# Substitutions in an antibody Fv against a bacterial polyketide cyclase

Target, a bacterial polyketide cyclase (residues unprefixed): MNVVDTLTIDAPRDRIFDTFADLTQWPRILPDTVGVEVLYHDGFNQEFTMTVLRPAGEETVHGFRYLRRPHQLELVQTTPPPIMTYMNGVWDFTTNQDGSTVVTASRVFELRSVEDGGPAGDEAQFAEKLRGLLHHNLTLFKEAIENA

Starting Fv (heavy chain H:, light chain L:, each numbered sequentially): VH: EVQLLESGGGLVQPGGSLRLSCAASGFDVDDSDLSWVRQAPGKGLEWVSSIDWLYPETYYADSVKGRFTISRDNSKNTLYLQMNSLRAEDTAVYYCARWRSFGGRNPGNSEVWGQGTTVTVSS VL: QAVLTQPASLSASPGASASLTCTLRSGIGVDIHAVYWYQQKPGSPPQYLLRYKSESNKQQGSGVPSRFSGSKDASANAGILLISGLQSEDEADYYCMIATTNENVFGGGTKLTVL

Structure prediction before any mutation:
Amino acid sequence: MNVVDTLTIDAPRDRIFDTFADLTQWPRILPDTVGVEVLYHDGFNQEFTMTVLRPAGEETVHGFRYLRRPHQLELVQTTPPPIMTYMNGVWDFTTNQDGSTVVTASRVFELRSVEDGGPAGDEAQFAEKLRGLLHHNLTLFKEAIENA
Amino acid sequence: EVQLLESGGGLVQPGGSLRLSCAASGFDVDDSDLSWVRQAPGKGLEWVSSIDWLYPETYYADSVKGRFTISRDNSKNTLYLQMNSLRAEDTAVYYCARWRSFGGRNPGNSEVWGQGTTVTVSS
Amino acid sequence: QAVLTQPASLSASPGASASLTCTLRSGIGVDIHAVYWYQQKPGSPPQYLLRYKSESNKQQGSGVPSRFSGSKDASANAGILLISGLQSEDEADYYCMIATTNENVFGGGTKLTVL
């Protein structure tokens, strides 16, 4: 399955990319992110853990990010959400002629079968809610960057 | 204004069933993480159950697991708690709460609690 | 053994500070948990005050005065709610909560009396 959302941010591409690339800013920008640990960083590759709130408990995910400054940031999670077999993400950053930047966030994932702990519900409805989450997170980055 | 209103409490015999409702206004239950928390007379708070806004996941305290079922009806903007095989120790005021919202209408750190509905399990 | 332990009562004078403790059971480290705090007045539902994990990861509840703050005492394995400049309306029950694996757990509560 694939979900995509796009938002324009009124800032230079390099500045937007650097904000997304700095994992230490994420708990401030994303209130559901309660912790981040950067395990490795060399300017091109990141290894991290991220702790997020759940309605009961917290979940810590582990992953890698690949930084292709200034135009693409790729995410690979080694610990996908329990209902998924995998989840990968991409952010693409494209400069408009007016100096603003189009940010495209995408996720590629596969849900587990019901027998393997996957959801019993409508897959298309889940995908639409996940796209809504991408939009919400893009909006929070937009507000943080444009109001800085 | 964001509000939660519980109903459906009452007197029930041990082994009986009740269904609690929590009507929401000012926000969508579909965009929110929601919980039931109870308080026995003269006692502290006890978390009972939670439901995830995005993932089809529900969570239960060990004391109610297998007997209680949390659900929501998005068309009625209402959270439910189905309580089966009730015991005397289930006697409490039951609160519904919104822990957080993932919508633009009421974002951020606002937890909202209802006024509670009383369940009494007695012979 | 209780997951969270709070003293049953605490008294303090108006204008003073009160330090409410929430001690985690041995084997559960306070450093890796956000500690949530709630206030409950008689006849009313609980109200969220704040959460504290670290100075870089904390949240004040909406409309909660800055005289309420969170901290931790790692040597005591405890979360702390500090209430400075105590007012008579601060007289209430106070609960801590942590999120553990697939559950939320409340402490037993502390009754704060403002004399």

Every structure described here, and every gain, loss or lack of change, is a computational estimate rather than a measurement.

## H:Y59K and L:N102V

H:Y59 in CDR-H2 rests against P55 and A56, while L:N102 in CDR-L3 grazes A56 and G57. What happens when they become lysine and valine?

Prediction: The variant comes out behind the starting design, which remains the running best. H:K59 keeps A56 but loses P55, L:V102 makes no lasting contact, and L:N104 loses its hydrogen bond to the G57 backbone. Removing an aromatic ring from the proline is a plausible cost, though the two substitutions are not separated here.

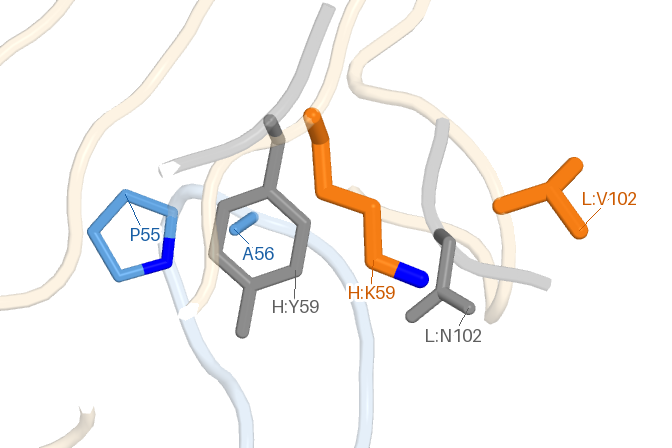
H:Y59K and L:N102V near P55 and A56, with old side chains in gray, new ones in orange and target residues in blue. Each close-up shows one of several predicted models, with close polar atoms joined by dashes; only those that persist from model to model count as bonds in the text.

## L:N104S

L:N104 in CDR-L3 hydrogen-bonds to the backbone of P55 and G57. How does the smaller serine fare there?

Prediction: It is strongly disfavored by the calculation, and the starting design stays. The complex cannot be modelled with confidence, so the new contacts are unknown. Serine may be too short to reach the backbone of this target loop.

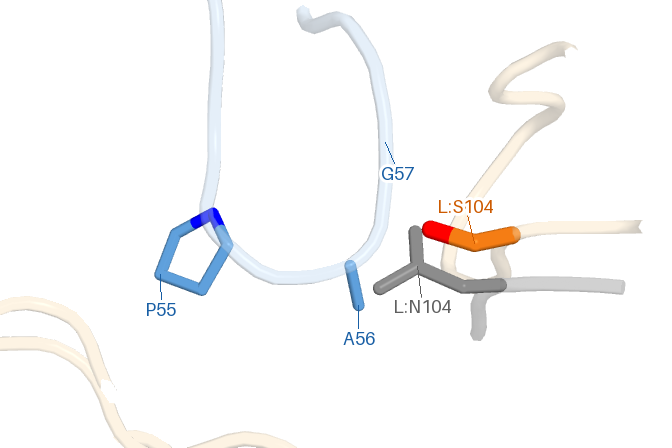
L:N104S with target residues P55, A56 and G57.

## H:D52Y and L:E103Q

H:D52 in CDR-H2 lies against P55, and L:E103 in CDR-L3 only brushes A56 and G57. What follows from replacing these acids with tyrosine and glutamine?

Prediction: The pair comes out ahead and becomes the running best. H:Y52 contacts R54 as well as P55, L:Q103 stays peripheral, and L:N104 gains contact with A56. A broad ring probably covers the proline and the neighboring arginine better than aspartate does, but this variant alone cannot assign the credit.

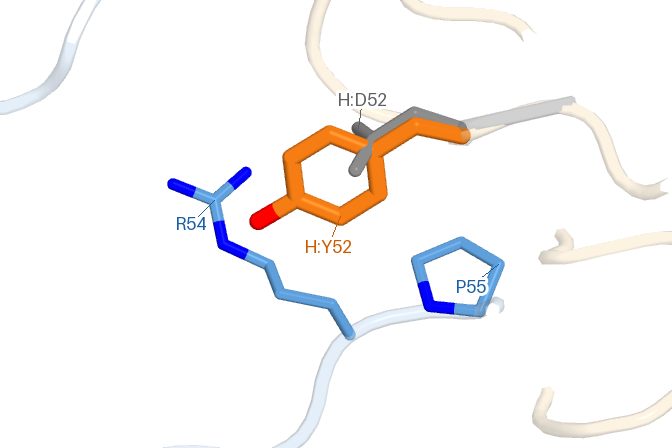
H:D52Y beside target residues R54 and P55.

## L:H33K

L:H33 in CDR-L1 has no persistent contact with the target. Does lysine make a difference?

Prediction: The substitution is favored by the calculation and is carried forward. L:K33 just reaches E58, suggesting a loose attraction between opposite charges. Elsewhere, L:R51 gains a salt bridge with D32 and contact with L53, and L:N57 shifts a hydrogen bond from the backbone of V34 to that of P27. The bonds from H:S50 to P55 and from L:N104 to G57 disappear, so the benefit may reflect a wider adjustment of the interface.

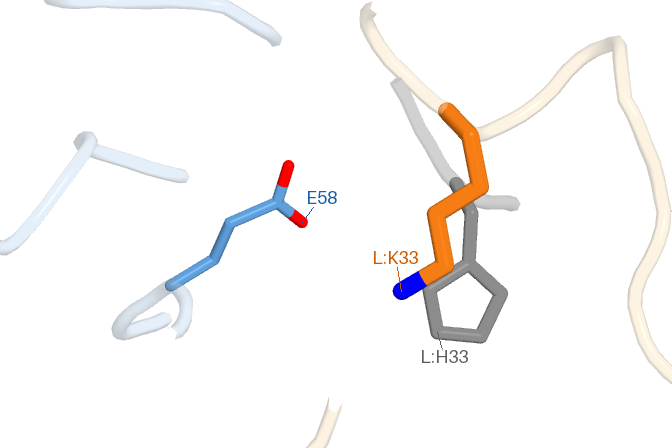
L:H33K and target residue E58.

## H:D33N and H:E57D

H:D33 in CDR-H1 sits against P55, and H:E57 in CDR-H2 skims P82. What do two conservative substitutions, to asparagine and aspartate, do?

Prediction: They are predicted to be tolerated, with no clear gain, and are not kept. H:N33 still touches P55, H:D57 has no stable partner, and H:P107 picks up contact with target residue H136. Packing against the proline apparently does not require a charge at H:33.

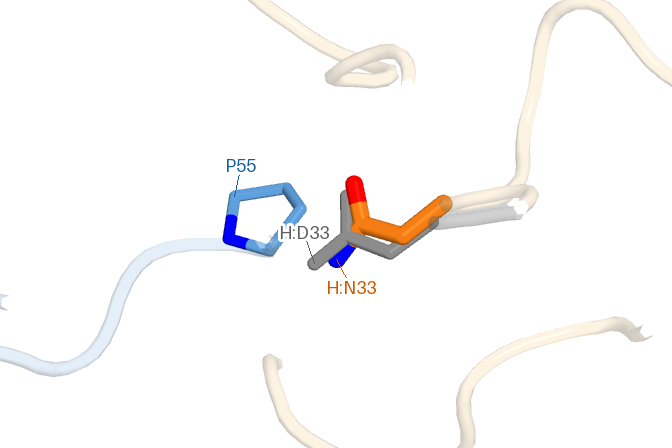
H:D33N next to target residue P55.

## L:Q103E

In the running best, the backbone of L:Q103 hydrogen-bonds to that of G57. What if this position returns to glutamate?

Prediction: The variant comes out about level, and glutamine stays. The main-chain bond survives, as suits a contact that does not use the side chain. A salt bridge from L:K33 to E58 is among several added contacts that bring no net benefit. This suggests that H:D52Y supplies most of the advantage of the earlier pair.

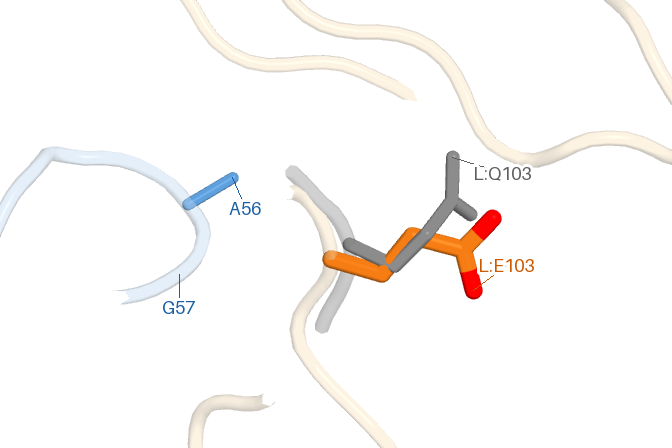
L:Q103E alongside target residues A56 and G57.

## H:Y59L

The ring of H:Y59 covers P55 and A56. Can leucine, hydrophobic but not aromatic, take its place?

Prediction: Leucine is predicted to be damaging, so tyrosine is retained. Like lysine before it, H:L59 holds A56 and lets go of P55. H:W99 also loses a hydrogen bond to the P55 backbone, and new light-chain contacts with E58 and V34 do not compensate. Both replacements point to a preference for a flat ring against this proline.

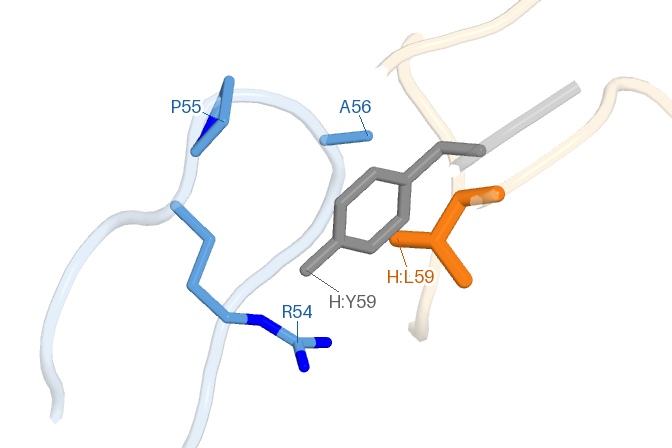
H:Y59L with target residues R54, P55 and A56.

## H:D30K and L:S56T

H:D30 in CDR-H1 makes a salt bridge and a backbone hydrogen bond with K129, while L:S56 in CDR-L2 lightly touches P27 and R28. How do lysine and threonine compare at these positions?

Prediction: Together they fall behind the running best and are dropped. H:K30 keeps the backbone bond but loses the salt bridge, and L:T56 is as marginal as the serine. Putting a positive charge beside K129 is the likelier cause, although it is not tested alone.

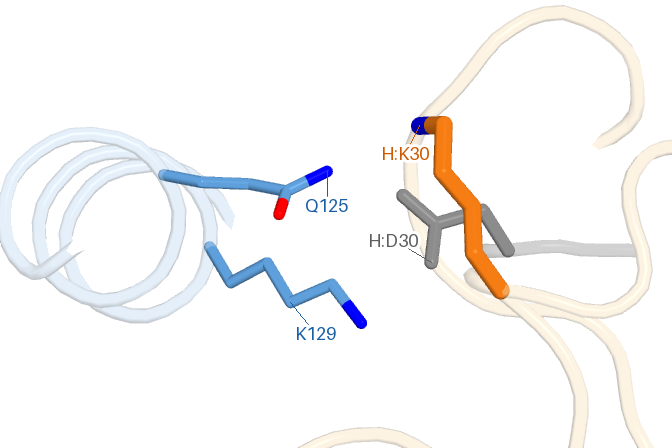
H:D30K near target residues Q125 and K129.

## L:N104R

L:N104 now hydrogen-bonds to the P55 backbone and leans on A56. What is the effect of a long, charged arginine?

Prediction: The calculation disfavors it, and asparagine stays. L:R104 bonds to the backbone of R54, P55 and A56, but L:R51 loses D32 and L53, and L:N57 loses its bond to T33. Accommodating arginine may shift the light chain, so that extra local bonds come at the expense of others.

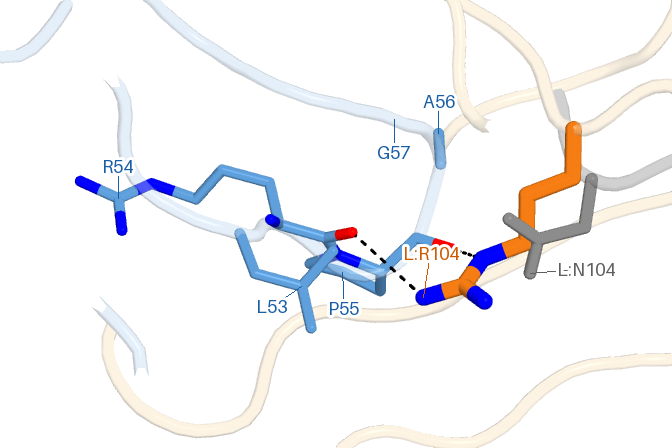
L:N104R beside the target stretch from L53 to G57.

## H:Y55D

H:Y55 in CDR-H2 nestles against P81, I83 and F126. How does the design respond to aspartate here?

Prediction: The variant comes out far behind and is set aside. H:D55 reaches only I83, and L:R51 loses contact with L53. A short, charged side chain probably leaves this hydrophobic patch poorly covered, and gives up favorable contact with water without finding a partner.

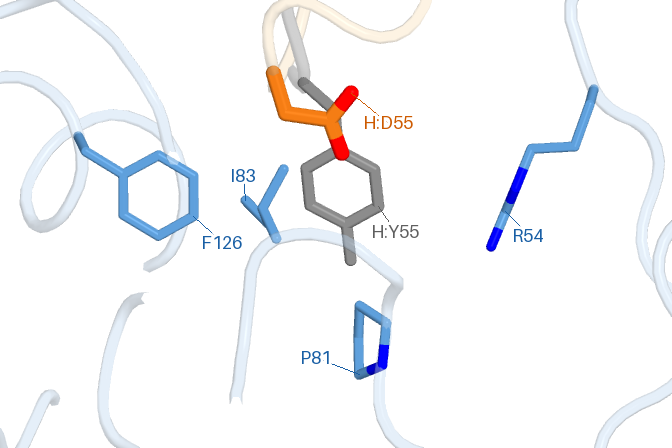
H:Y55D among target residues R54, P81, I83 and F126.

## H:Y55D and H:G103K

H:G103 in CDR-H3 makes no regular contact with the target. What if it becomes lysine while aspartate again replaces H:Y55 at P81, I83 and F126?

Prediction: This combination is predicted to be severely damaging as well, leaving the running best unchanged. H:D55 again touches only I83, and H:K103 finds no consistent partner. H:W99 loses its bond to P55, and L:R51 loses D32 and L53. The added lysine offers no evident rescue for the missing ring.

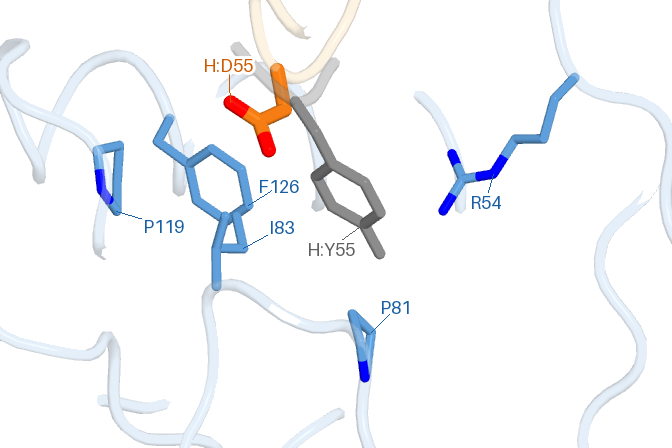
H:Y55D in the double variant, with target residues R54, P81, I83, P119 and F126.

## H:L54I and H:Y55F

In CDR-H2, H:L54 contacts F126 and K129, and H:Y55 contacts P81, I83 and F126. Are their close relatives isoleucine and phenylalanine interchangeable with them?

Prediction: The pair is disfavored by the calculation and is not adopted. H:I54 lies against K129, L130 and L133, and H:F55 against P81, I83 and M84, so neither touches F126. The salt bridge from L:R51 to D32 also goes. Exact shape seems to matter here as well as hydrophobicity, though either substitution could be responsible.

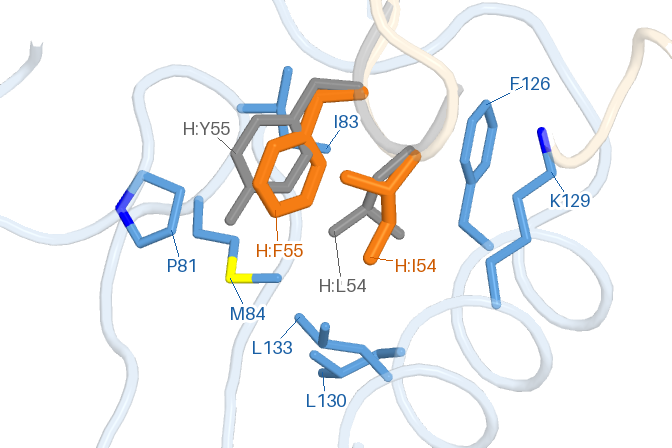
H:L54I and H:Y55F with target residues including P81, I83, M84, F126 and K129.

## L:A34V

L:A34 in CDR-L1 makes only glancing contact with E58. What does the bulkier valine do?

Prediction: Valine is predicted to be advantageous and joins the running best. L:V34 meets the target's own V34, while L:R51 gives up its contact with L53. The branched side chain probably fills space that alanine leaves open, adding a small hydrophobic contact.

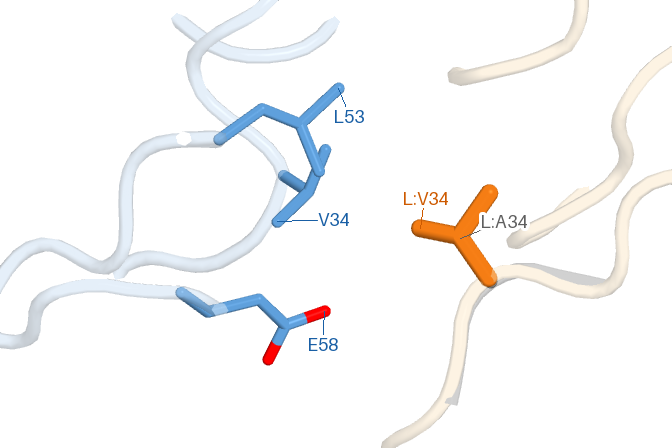
L:A34V near target residues V34, L53 and E58.

## L:R51K and L:T100Y

The framework residue L:R51 hydrogen-bonds to the P31 backbone and forms a salt bridge with D32, while L:T100 in CDR-L3 grazes G57 and E58. What comes of changing them to lysine and tyrosine?

Prediction: The calculation finds little difference, so the running best stands. L:K51 has no lasting target contact, and L:Y100 only brushes G57. Meanwhile H:S50 bonds to P55, H:P56 touches I83, and L:K33 pairs with E58. These gains may offset the losses, or the arginine may contribute less than its contacts suggest.

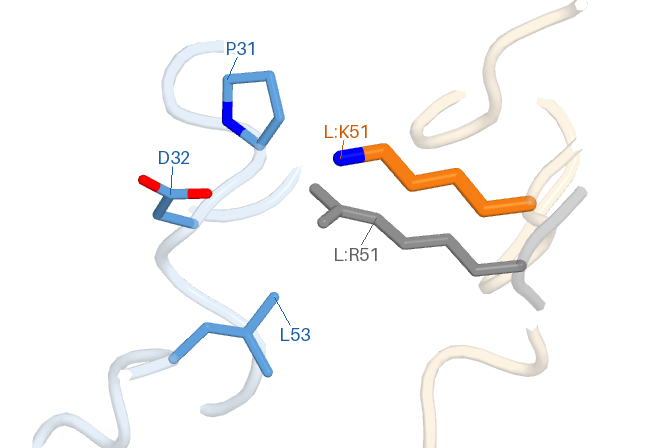
L:R51K with target residues P31, D32 and L53.

## L:Y36I

L:Y36 in CDR-L1 lies just within reach of L53. How does isoleucine fare in its place?

Prediction: It comes out behind, and tyrosine is kept. L:I36 does not engage the target, and L:N57 loses hydrogen bonds to the backbone of P27 and P31. The faint direct contact hardly explains the result; the ring may instead support neighboring binder residues.

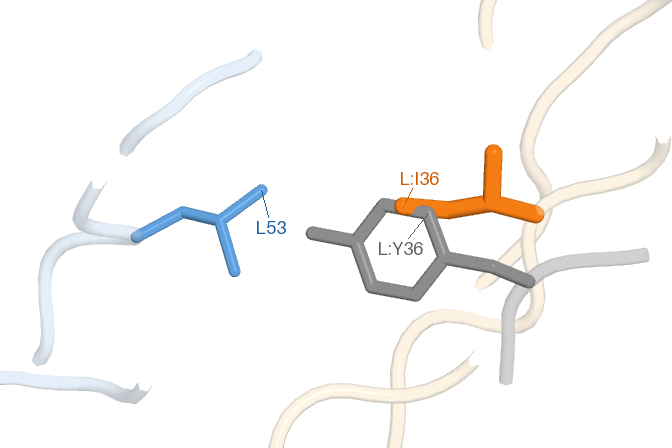
L:Y36I and target residue L53.

## L:N104W

L:N104 still bonds to the P55 backbone and rests on A56. What happens with tryptophan?

Prediction: The substitution is predicted to be damaging and is not retained. L:W104 keeps the P55 bond and spreads over P55, A56 and G57, but H:W47 loses A56, and the backbone bond of L:Q103 moves from G57 to A56. Taken with serine and arginine, this suggests that asparagine is long enough to reach the loop yet small enough to leave other contacts undisturbed.

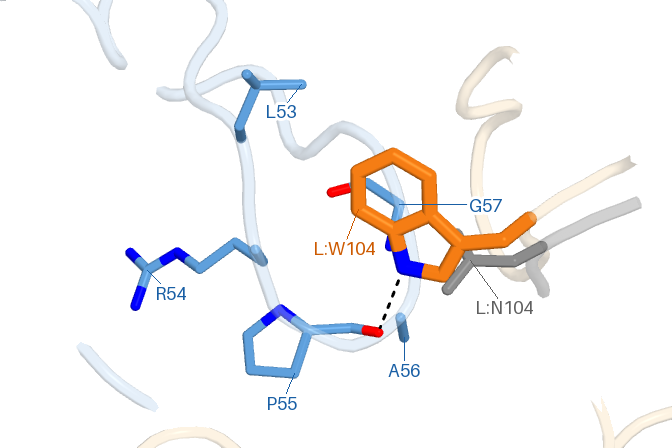
L:N104W beside target residues L53 through G57.

## The overall best design

The best design carries H:D52Y, L:H33K, L:A34V and L:E103Q. It comes out far ahead of the start in the prediction, and its interface is modelled with confidence.

Its sequence: VH: EVQLLESGGGLVQPGGSLRLSCAASGFDVDDSDLSWVRQAPGKGLEWVSSIYWLYPETYYADSVKGRFTISRDNSKNTLYLQMNSLRAEDTAVYYCARWRSFGGRNPGNSEVWGQGTTVTVSS VL: QAVLTQPASLSASPGASASLTCTLRSGIGVDIKVVYWYQQKPGSPPQYLLRYKSESNKQQGSGVPSRFSGSKDASANAGILLISGLQSEDEADYYCMIATTNQNVFGGGTKLTVL

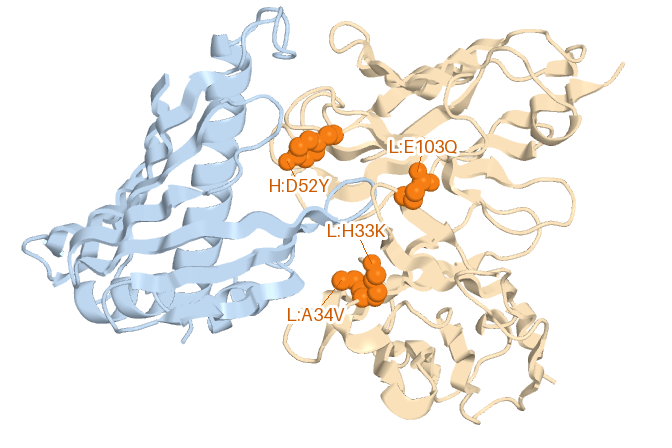
The whole complex, with the target in pale blue, the binder in pale orange and the side chains that differ from the start as orange spheres.

## What does this target want from a binder?

Around the target loop from R54 to G57, the predictions favor aromatic rings at H:52 and H:59, both against P55, and a compact asparagine at L:104 that bonds to the loop's backbone. L:103 acts through its main chain and accepts glutamine or glutamate.

At the hydrophobic surface around I83 and F126, they favor H:L54 with H:Y55. Nearby, H:W53 lies against K129 and L133, and an acid at H:30 complements K129.

On the light chain, they favor lysine at L:33 near E58, a small hydrophobic valine at L:34 against the target's V34, and tyrosine at L:36. L:N57 and L:R51 supply polar contacts between P27 and T33, although replacing the arginine with lysine is tolerated alongside L:T100Y.

The predictions argue most strongly against aspartate at H:55 and serine at L:104. They also disfavor bulky residues at L:104, loss of the ring at H:59 or L:36, and probably a positive charge at H:30. Extra contacts at one position are no guarantee of better predicted binding when others are lost elsewhere.